Mutational analysis of a minibinder against a Gemmatimonadota HPt domain protein

The target is an HPt domain-containing protein from Gemmatimonadota, and the sequence used may represent only one of its domains. The site is a mostly helical surface that mixes nonpolar side chains, glycines and charged residues. The binder is a three-helix miniprotein of 63 residues. All structures and binding changes described here are computed predictions, not observations.

Target sequence: MAVKLTSRQQAQLQWLQLLPPKFDRIFRVVEQLSTQQADDVQLRGLARMLDELKAQASGLGIGALADTFGYMGMLMRRGGGHQLKVRGLRELLVGAKINYEGALRSASEEIRVEGDGTNPTPSP

Starting binder sequence: MSEEEEFKLFIKRLFKKMRADELENAIEAMERYLESPDIPPEERKFVEELVEFARNLLERRRQ

This is the structural model for those sequences.
């Protein structure tokens, strides 16, 4: 089947395909936080998931996602405003979805044969 | 500065660190995100502002 896919490309694509359910989970916890129905166990669980997602994205070389999940995790641990956390998590989740789509495009366009292709998009 | 600007600034900083090809992919992803009919109006406005910023950033780098 995947005669042209490297192990790295397979790992990136497989991992990215697991993200939509995780985005849904993040959204649900954020909405529970917005209605003050999220307890500490749920919030700690979300923070751990974000830390794991950051580490996974970093290990796969998807830096924009790693940075975004990292910031979300730090926001979860920040003291202070409830409204700020809810708003920030909502906006960072949109950013994560955008970076997810960009990463999918990059992983699907990654050319295994650099000398055979025509033109990377060179931009200094 | 308002709290809303903090998160926009973070994403803008991500864009500033990107190579031009990465930034072009992010712009295309944002444009596809905006094609969905189910986007809440506030998310649409947020993403539209990011697209404008990213396009201006690319244009400035070419000068």

Initially, binder helix 1 lies against target D67, T68, Y71 and L92, helix 2 against the stretch from target V94 to S106, and helix 3 against target E91 and V94. Each mutant is made from, and compared with, the best design so far, termed the reference. Mutations always refer to the binder.

The predicted binding call for I11F/E28D, written here as I11->F/E28->D, is a gain. In helix 1, I11 only grazes target E91 and G95, whereas F11 rests against target T68, L92 and G95. Glycine has no side chain, so the ring plausibly fills space that isoleucine leaves open. In helix 2, the shorter D28 gives up the salt bridge from E28 to target R105. F11 is thus the likelier source of the gain, although neither mutation is tested alone. Both are carried forward.

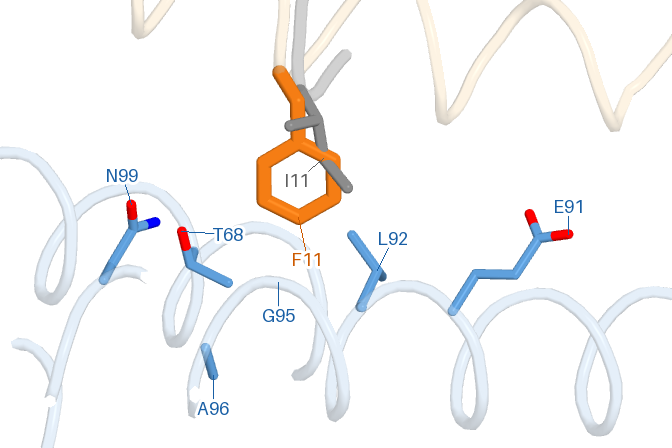
I11->F near target T68, L92 and G95, with the old side chain in gray, the new one in orange and target residues in blue. Only one of the repeated predictions is pictured each time, with dashes for its possible hydrogen bonds; the description keeps to bonds found in a majority of the models.

For D21->A/Y33->W, the computed binding outlook is negative. D21 has only a marginal contact with target I111, and alanine has no consistent partner. Further along helix 2, W33 lies on target V94 as tyrosine does. These small differences do not explain the loss, and the reference is retained.

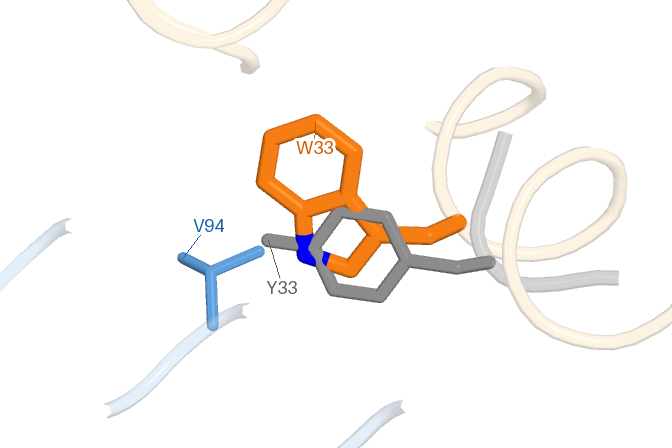
Y33->W beside target V94.

Versus the reference, F10->R/V47->M is predicted to be a much weaker binder. In the reference, F10 sits among target D67, T68, Y71 and L92, and V47 in helix 3 meets target I98. The mutant cannot be placed reliably on the target, so its contacts are unknown. A flexible, charged side chain is probably a poor substitute for the well-packed ring, though M47 may also contribute. Neither mutation is kept.

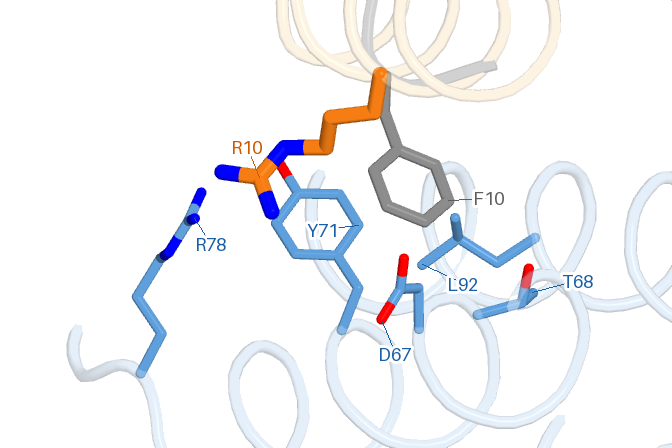
F10->R overlaid on the reference pose, with target D67, T68, Y71 and L92.

For F7->R, the computed verdict is a gain. F7 in helix 1 contacts target Y71, L75, G88 and L92. Arginine keeps all of these except L75 and adds a salt bridge to target E91. Its aliphatic stem apparently stands in for much of the ring, while its charged tip suits the neighboring acid. The gain comes even though binder E3 leaves target L84 and binder E6 loses its hydrogen bond and packing with target Y71. This single mutant becomes the reference.

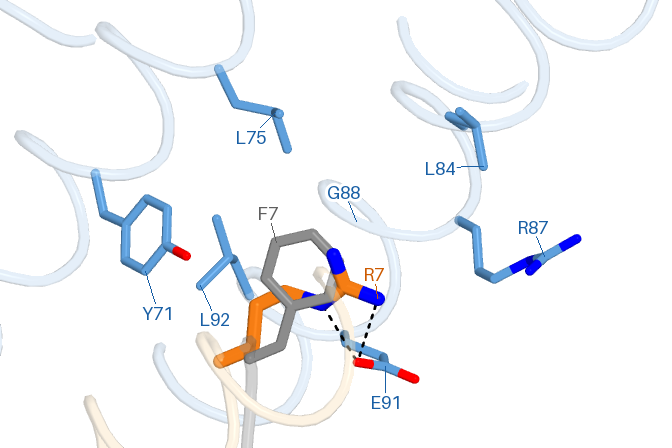
F7->R among target Y71, L75, G88, E91 and L92.

In N25->Y/F46->H, the modelled association with the target is much weaker than in the reference. N25 in helix 2 leans on target R105 and hydrogen-bonds to S106; tyrosine covers target G102, R105 and S106 without that bond. H46 in helix 3 stays against target E91, as F46 does. Elsewhere, binder R7 loses target L92, and binder E4 is no longer close to the like-charged target E91. Tyrosine may be too bulky here, but its effect cannot be separated from that of histidine. The pair is dropped.

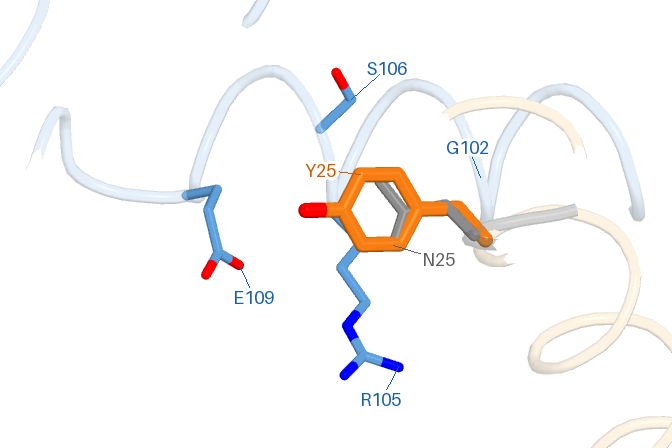
N25->Y facing target G102, R105, S106 and E109.

The predicted call for M18->E/N25->R is a large loss. M18, in the loop after helix 1, lightly contacts target A64 and N99, and N25 engages target R105 and S106. No dependable pose emerges for the mutant. Arginine would bring bulk and a like charge toward target R105, which is a possible but unconfirmed cause. The reference stands.

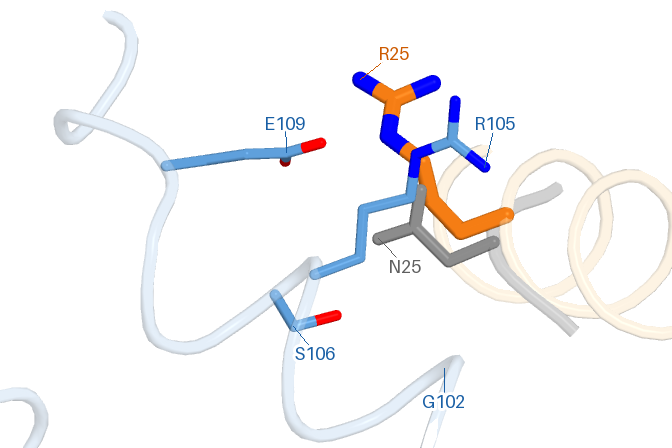
N25->R superimposed on the reference pose, near target G102, R105, S106 and E109.

The modelled binding outlook for F10->L/V47->A is strongly negative. Both mutations shrink nonpolar side chains, with F10 lying against target D67, T68 and Y71 in the reference and V47 against target I98. The mutant's placement is uncertain, so reduced packing at either position is only an inference. Neither change is adopted.

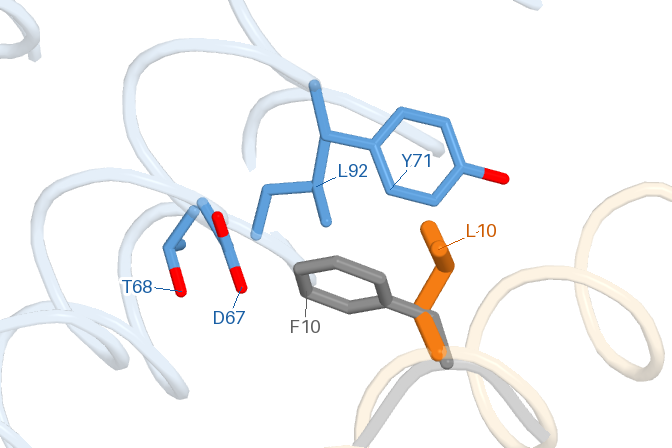
F10->L overlaid on the reference pose, with target D67, T68, Y71 and L92.

Compared with the reference, K17->R/M18->L is expected to bind far more weakly. The salt bridge from K17 to target D67 disappears, as do the slight contacts of M18 with target A64 and N99. Neither new residue finds a stable partner, and the binder shifts on the target. Conserving charge and nonpolar character therefore does not ensure a conserved pose. The mutant is set aside.

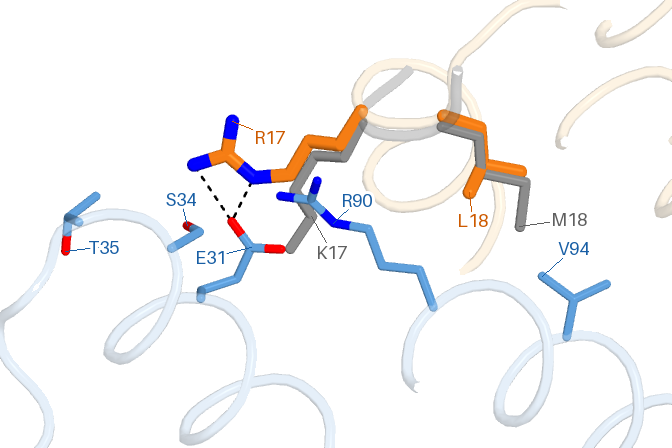
K17->R/M18->L with the reference binder laid onto the new pose, near target E31, S34, T35, R90 and V94.

E4->T/D21->P receives a predicted verdict of a gain. E4, early in helix 1, holds a negative charge near target E91, whereas threonine fits against that glutamate and hydrogen-bonds to it. Binder F10 also regains contact with target L92. Position 21 has no persistent target contact before or after, although proline may suit the start of helix 2. Exchanging repulsion for a hydrogen bond is the more direct explanation, but it is not isolated. Both mutations enter the reference.

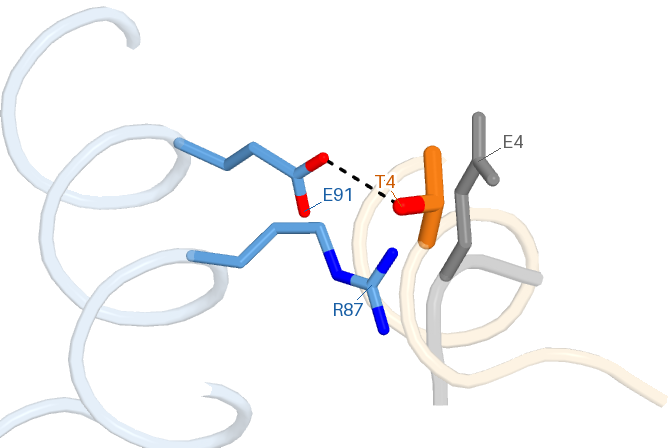
E4->T beside target R87 and E91.

In E6->D/N25->V, computed binding is far weaker than in the reference. E6 only brushes target Y71, while N25 now touches target G102 and R105 and hydrogen-bonds to S106 and E109. The mutant has no well-defined pose. Valine branches close to the backbone and might fit poorly against the target helix, though a role for D6 is not excluded. The reference is unchanged.

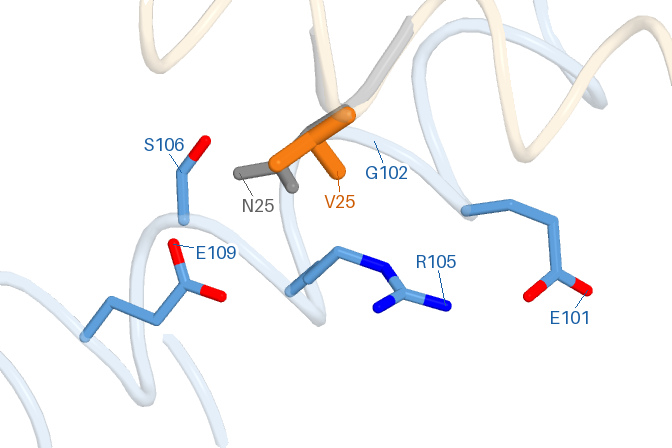
N25->V placed on the reference pose, with target G102, R105, S106 and E109.

The modelled call for L14->Y/F46->R is a large loss. L14 in helix 1 lies on target A64 and D67, and F46 on target E91. Although R46 could in principle pair with that glutamate, no reliable complex is obtained. Crowding by tyrosine and removal of the F46 ring are both possible causes. Neither mutation is retained.

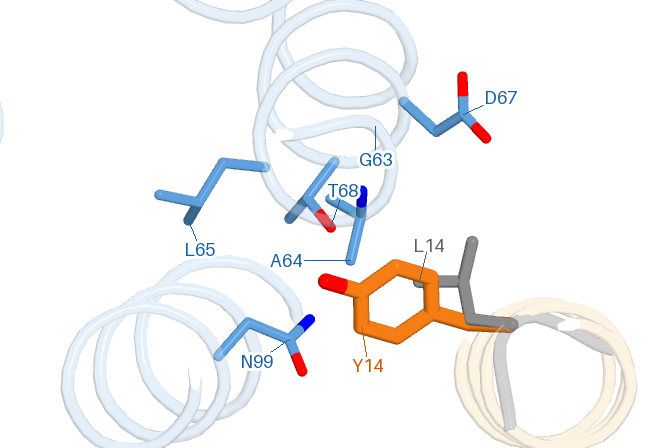
L14->Y overlaid on the reference pose, near target G63, A64, D67 and T68.

For F10->L/R32->Q, the predicted outlook is strongly negative. Glutamine would relieve the like-charge approach of binder R32 to target R105, but leucine removes the ring that spans target D67, T68, Y71 and L92. The mutant cannot be positioned with confidence. A repeated loss with L10, alongside a different mutation, points toward position 10. The reference is kept.

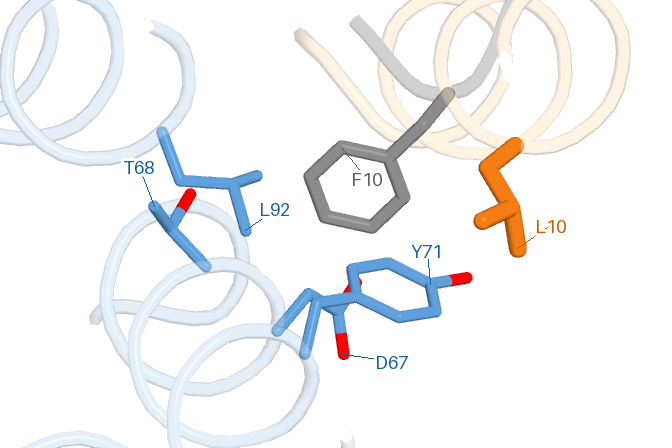
F10->L among target D67, T68, Y71 and L92.

Versus the reference, F10->I is predicted to be by far the weaker binder. Isoleucine retains target Y71 but loses D67, T68 and L92. Binder R7 also parts from target Y71, and binder E43 from target V94. This mutant isolates position 10 and suggests that nonpolar character is insufficient without the reach and flat face of the ring. F10 stays.

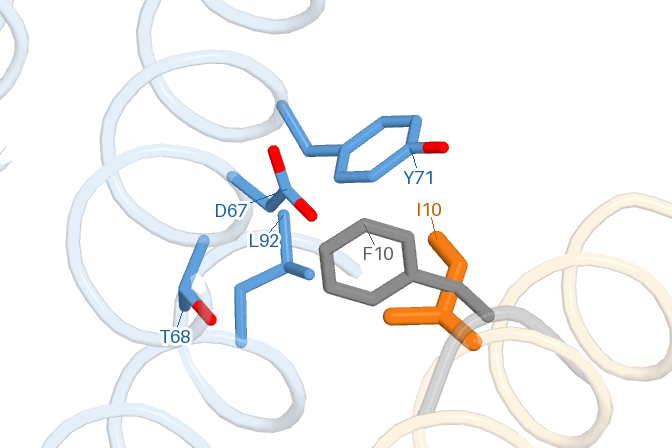
F10->I with target D67, T68, Y71 and L92.

The computed verdict on N25->D/F46->M is a large loss. Aspartate resembles asparagine in shape but lacks its side-chain hydrogen-bond donor, and it would put a negative charge beside target E109. Methionine replaces the ring lying on target E91. Without a trustworthy pose or separate mutants, the loss cannot be assigned to either. Both are discarded.

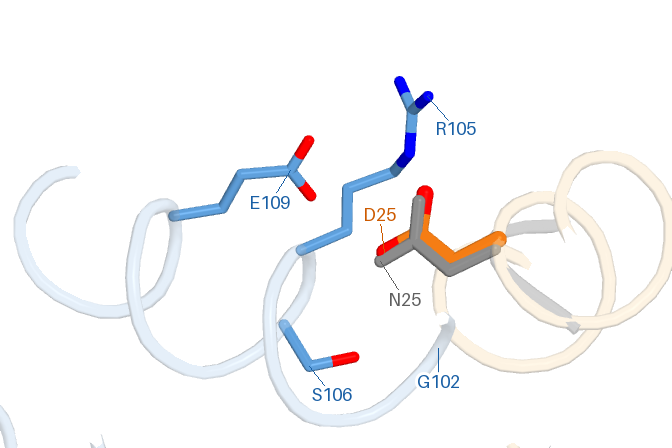
N25->D superimposed on the reference pose, facing target G102, R105, S106 and E109.

In N25->G/Y33->F, the predicted association is stronger than in the reference. Glycine gives up the hydrogen bonds to target S106 and E109 and only skims E101, G102 and R105, while F33 keeps the contact of tyrosine with target V94. Around them the interface reorganizes: binder R19 forms a salt bridge with target E109, binder P21 settles against the same residue, and binder E22 meets target G102. Binder R32 no longer lies close to target R105, while binder E43 and V47 lose their packing with target V94 and I98, respectively. Removing the side chain at position 25 may let helix 2 seat more favorably, which would fit the losses with tyrosine, arginine, valine and aspartate there, although F33 may share the credit. This mutant becomes the reference.

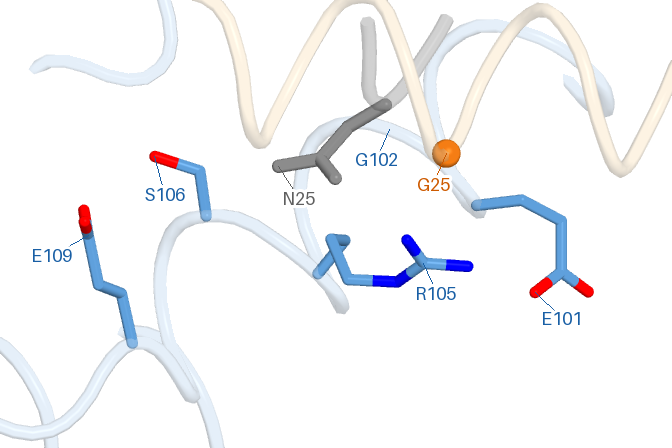
N25->G opposite target E101, G102, R105, S106 and E109.

The predicted call for L14->R/V47->Y is a loss. R14 keeps the contacts of leucine with target A64 and D67, adds G63 and forms a salt bridge to D67. Where V47 scarcely reaches target V94 and I98, Y47 packs against both and hydrogen-bonds to the backbone of target E91 and G95. However, binder T4 loses its hydrogen bond and packing with target E91. That change, or the cost of burying polar groups, may outweigh the added contacts. The reference is retained.

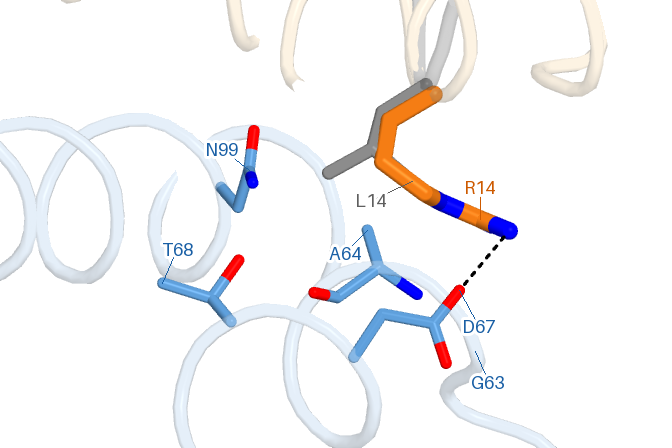
L14->R near target G63, A64, D67 and T68.

The computed outlook for E6->Q/E42->G is roughly neutral. Q6, like E6, only grazes target Y71. G42 removes a salt bridge from helix 3 to target R87, and the bridge from binder R19 to target E109 also lapses, suggesting that these pairs contribute little on balance. The mutations are not carried forward.

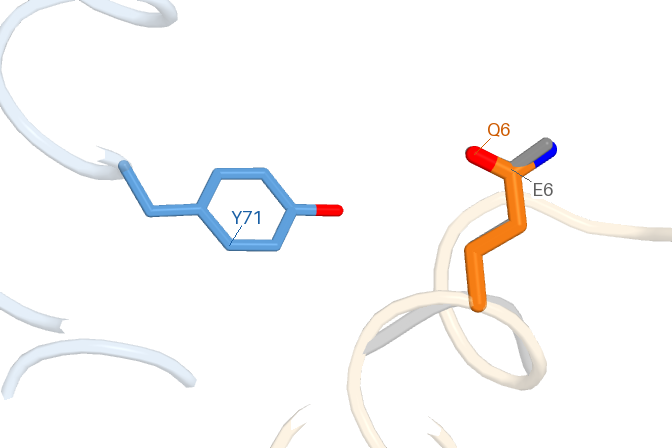
E6->Q beside target Y71.

Relative to the reference, E6->F/F11->L is expected to bind about equally well. F6 turns a glancing contact with target Y71 into packing, while L11 keeps target G95 but loses T68 and L92. The effects may cancel, or both may be small. The reference remains in place.

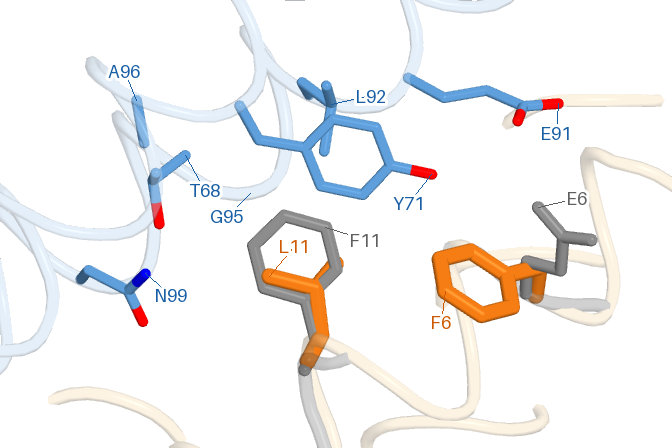
E6->F/F11->L with target T68, Y71, L92 and G95.

The best design overall is E4->T/F7->R/I11->F/D21->P/N25->G/E28->D/Y33->F. It is predicted to bind far better than the starting design, and its interface is modelled with confidence.

Final binder sequence: MSETEERKLFFKRLFKKMRAPELEGAIDAMERFLESPDIPPEERKFVEELVEFARNLLERRRQ

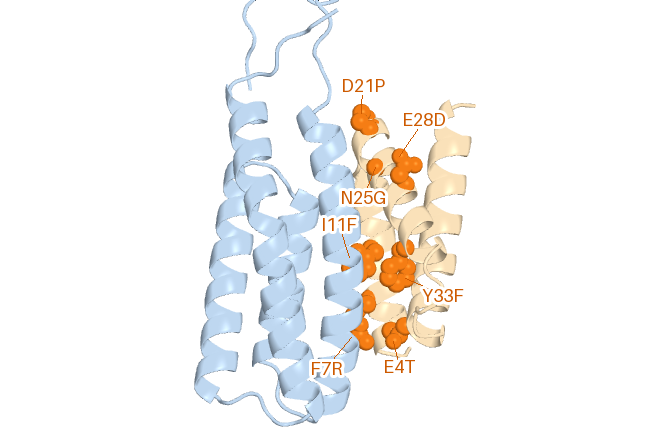
The final complex, with the target in pale blue, the binder in pale orange and side chains that differ from the start as orange spheres.

The predictions favor a binder anchored through helix 1. The clearest preference is for phenylalanine at position 10, against target D67, T68 and Y71. Arginine is favored at position 7, where it both packs and pairs with target E91. Paired mutations also support a small hydrogen-bond donor at position 4, facing the same glutamate, and a large nonpolar residue at position 11, over target T68, L92 and G95. Along helix 2, the favored combination is proline at 21, glycine at 25 and phenylalanine at 33, the last on target V94. Binder F15 and M30 cover target I98, and binder D28 and R32 form salt bridges with target R105 and E101, respectively, in the final model.

The predictions disfavor aliphatic or charged replacements for F10 and, less directly, an acid at position 4 or a bulky, branched or charged side chain at position 25. Binder L14, K17, M18, F46 and V47 are best left unchanged, since every mutant altering them is computed to bind more weakly, although none is tested alone. Added salt bridges or hydrogen bonds do not by themselves ensure a predicted gain, so each should be weighed against the contacts lost elsewhere.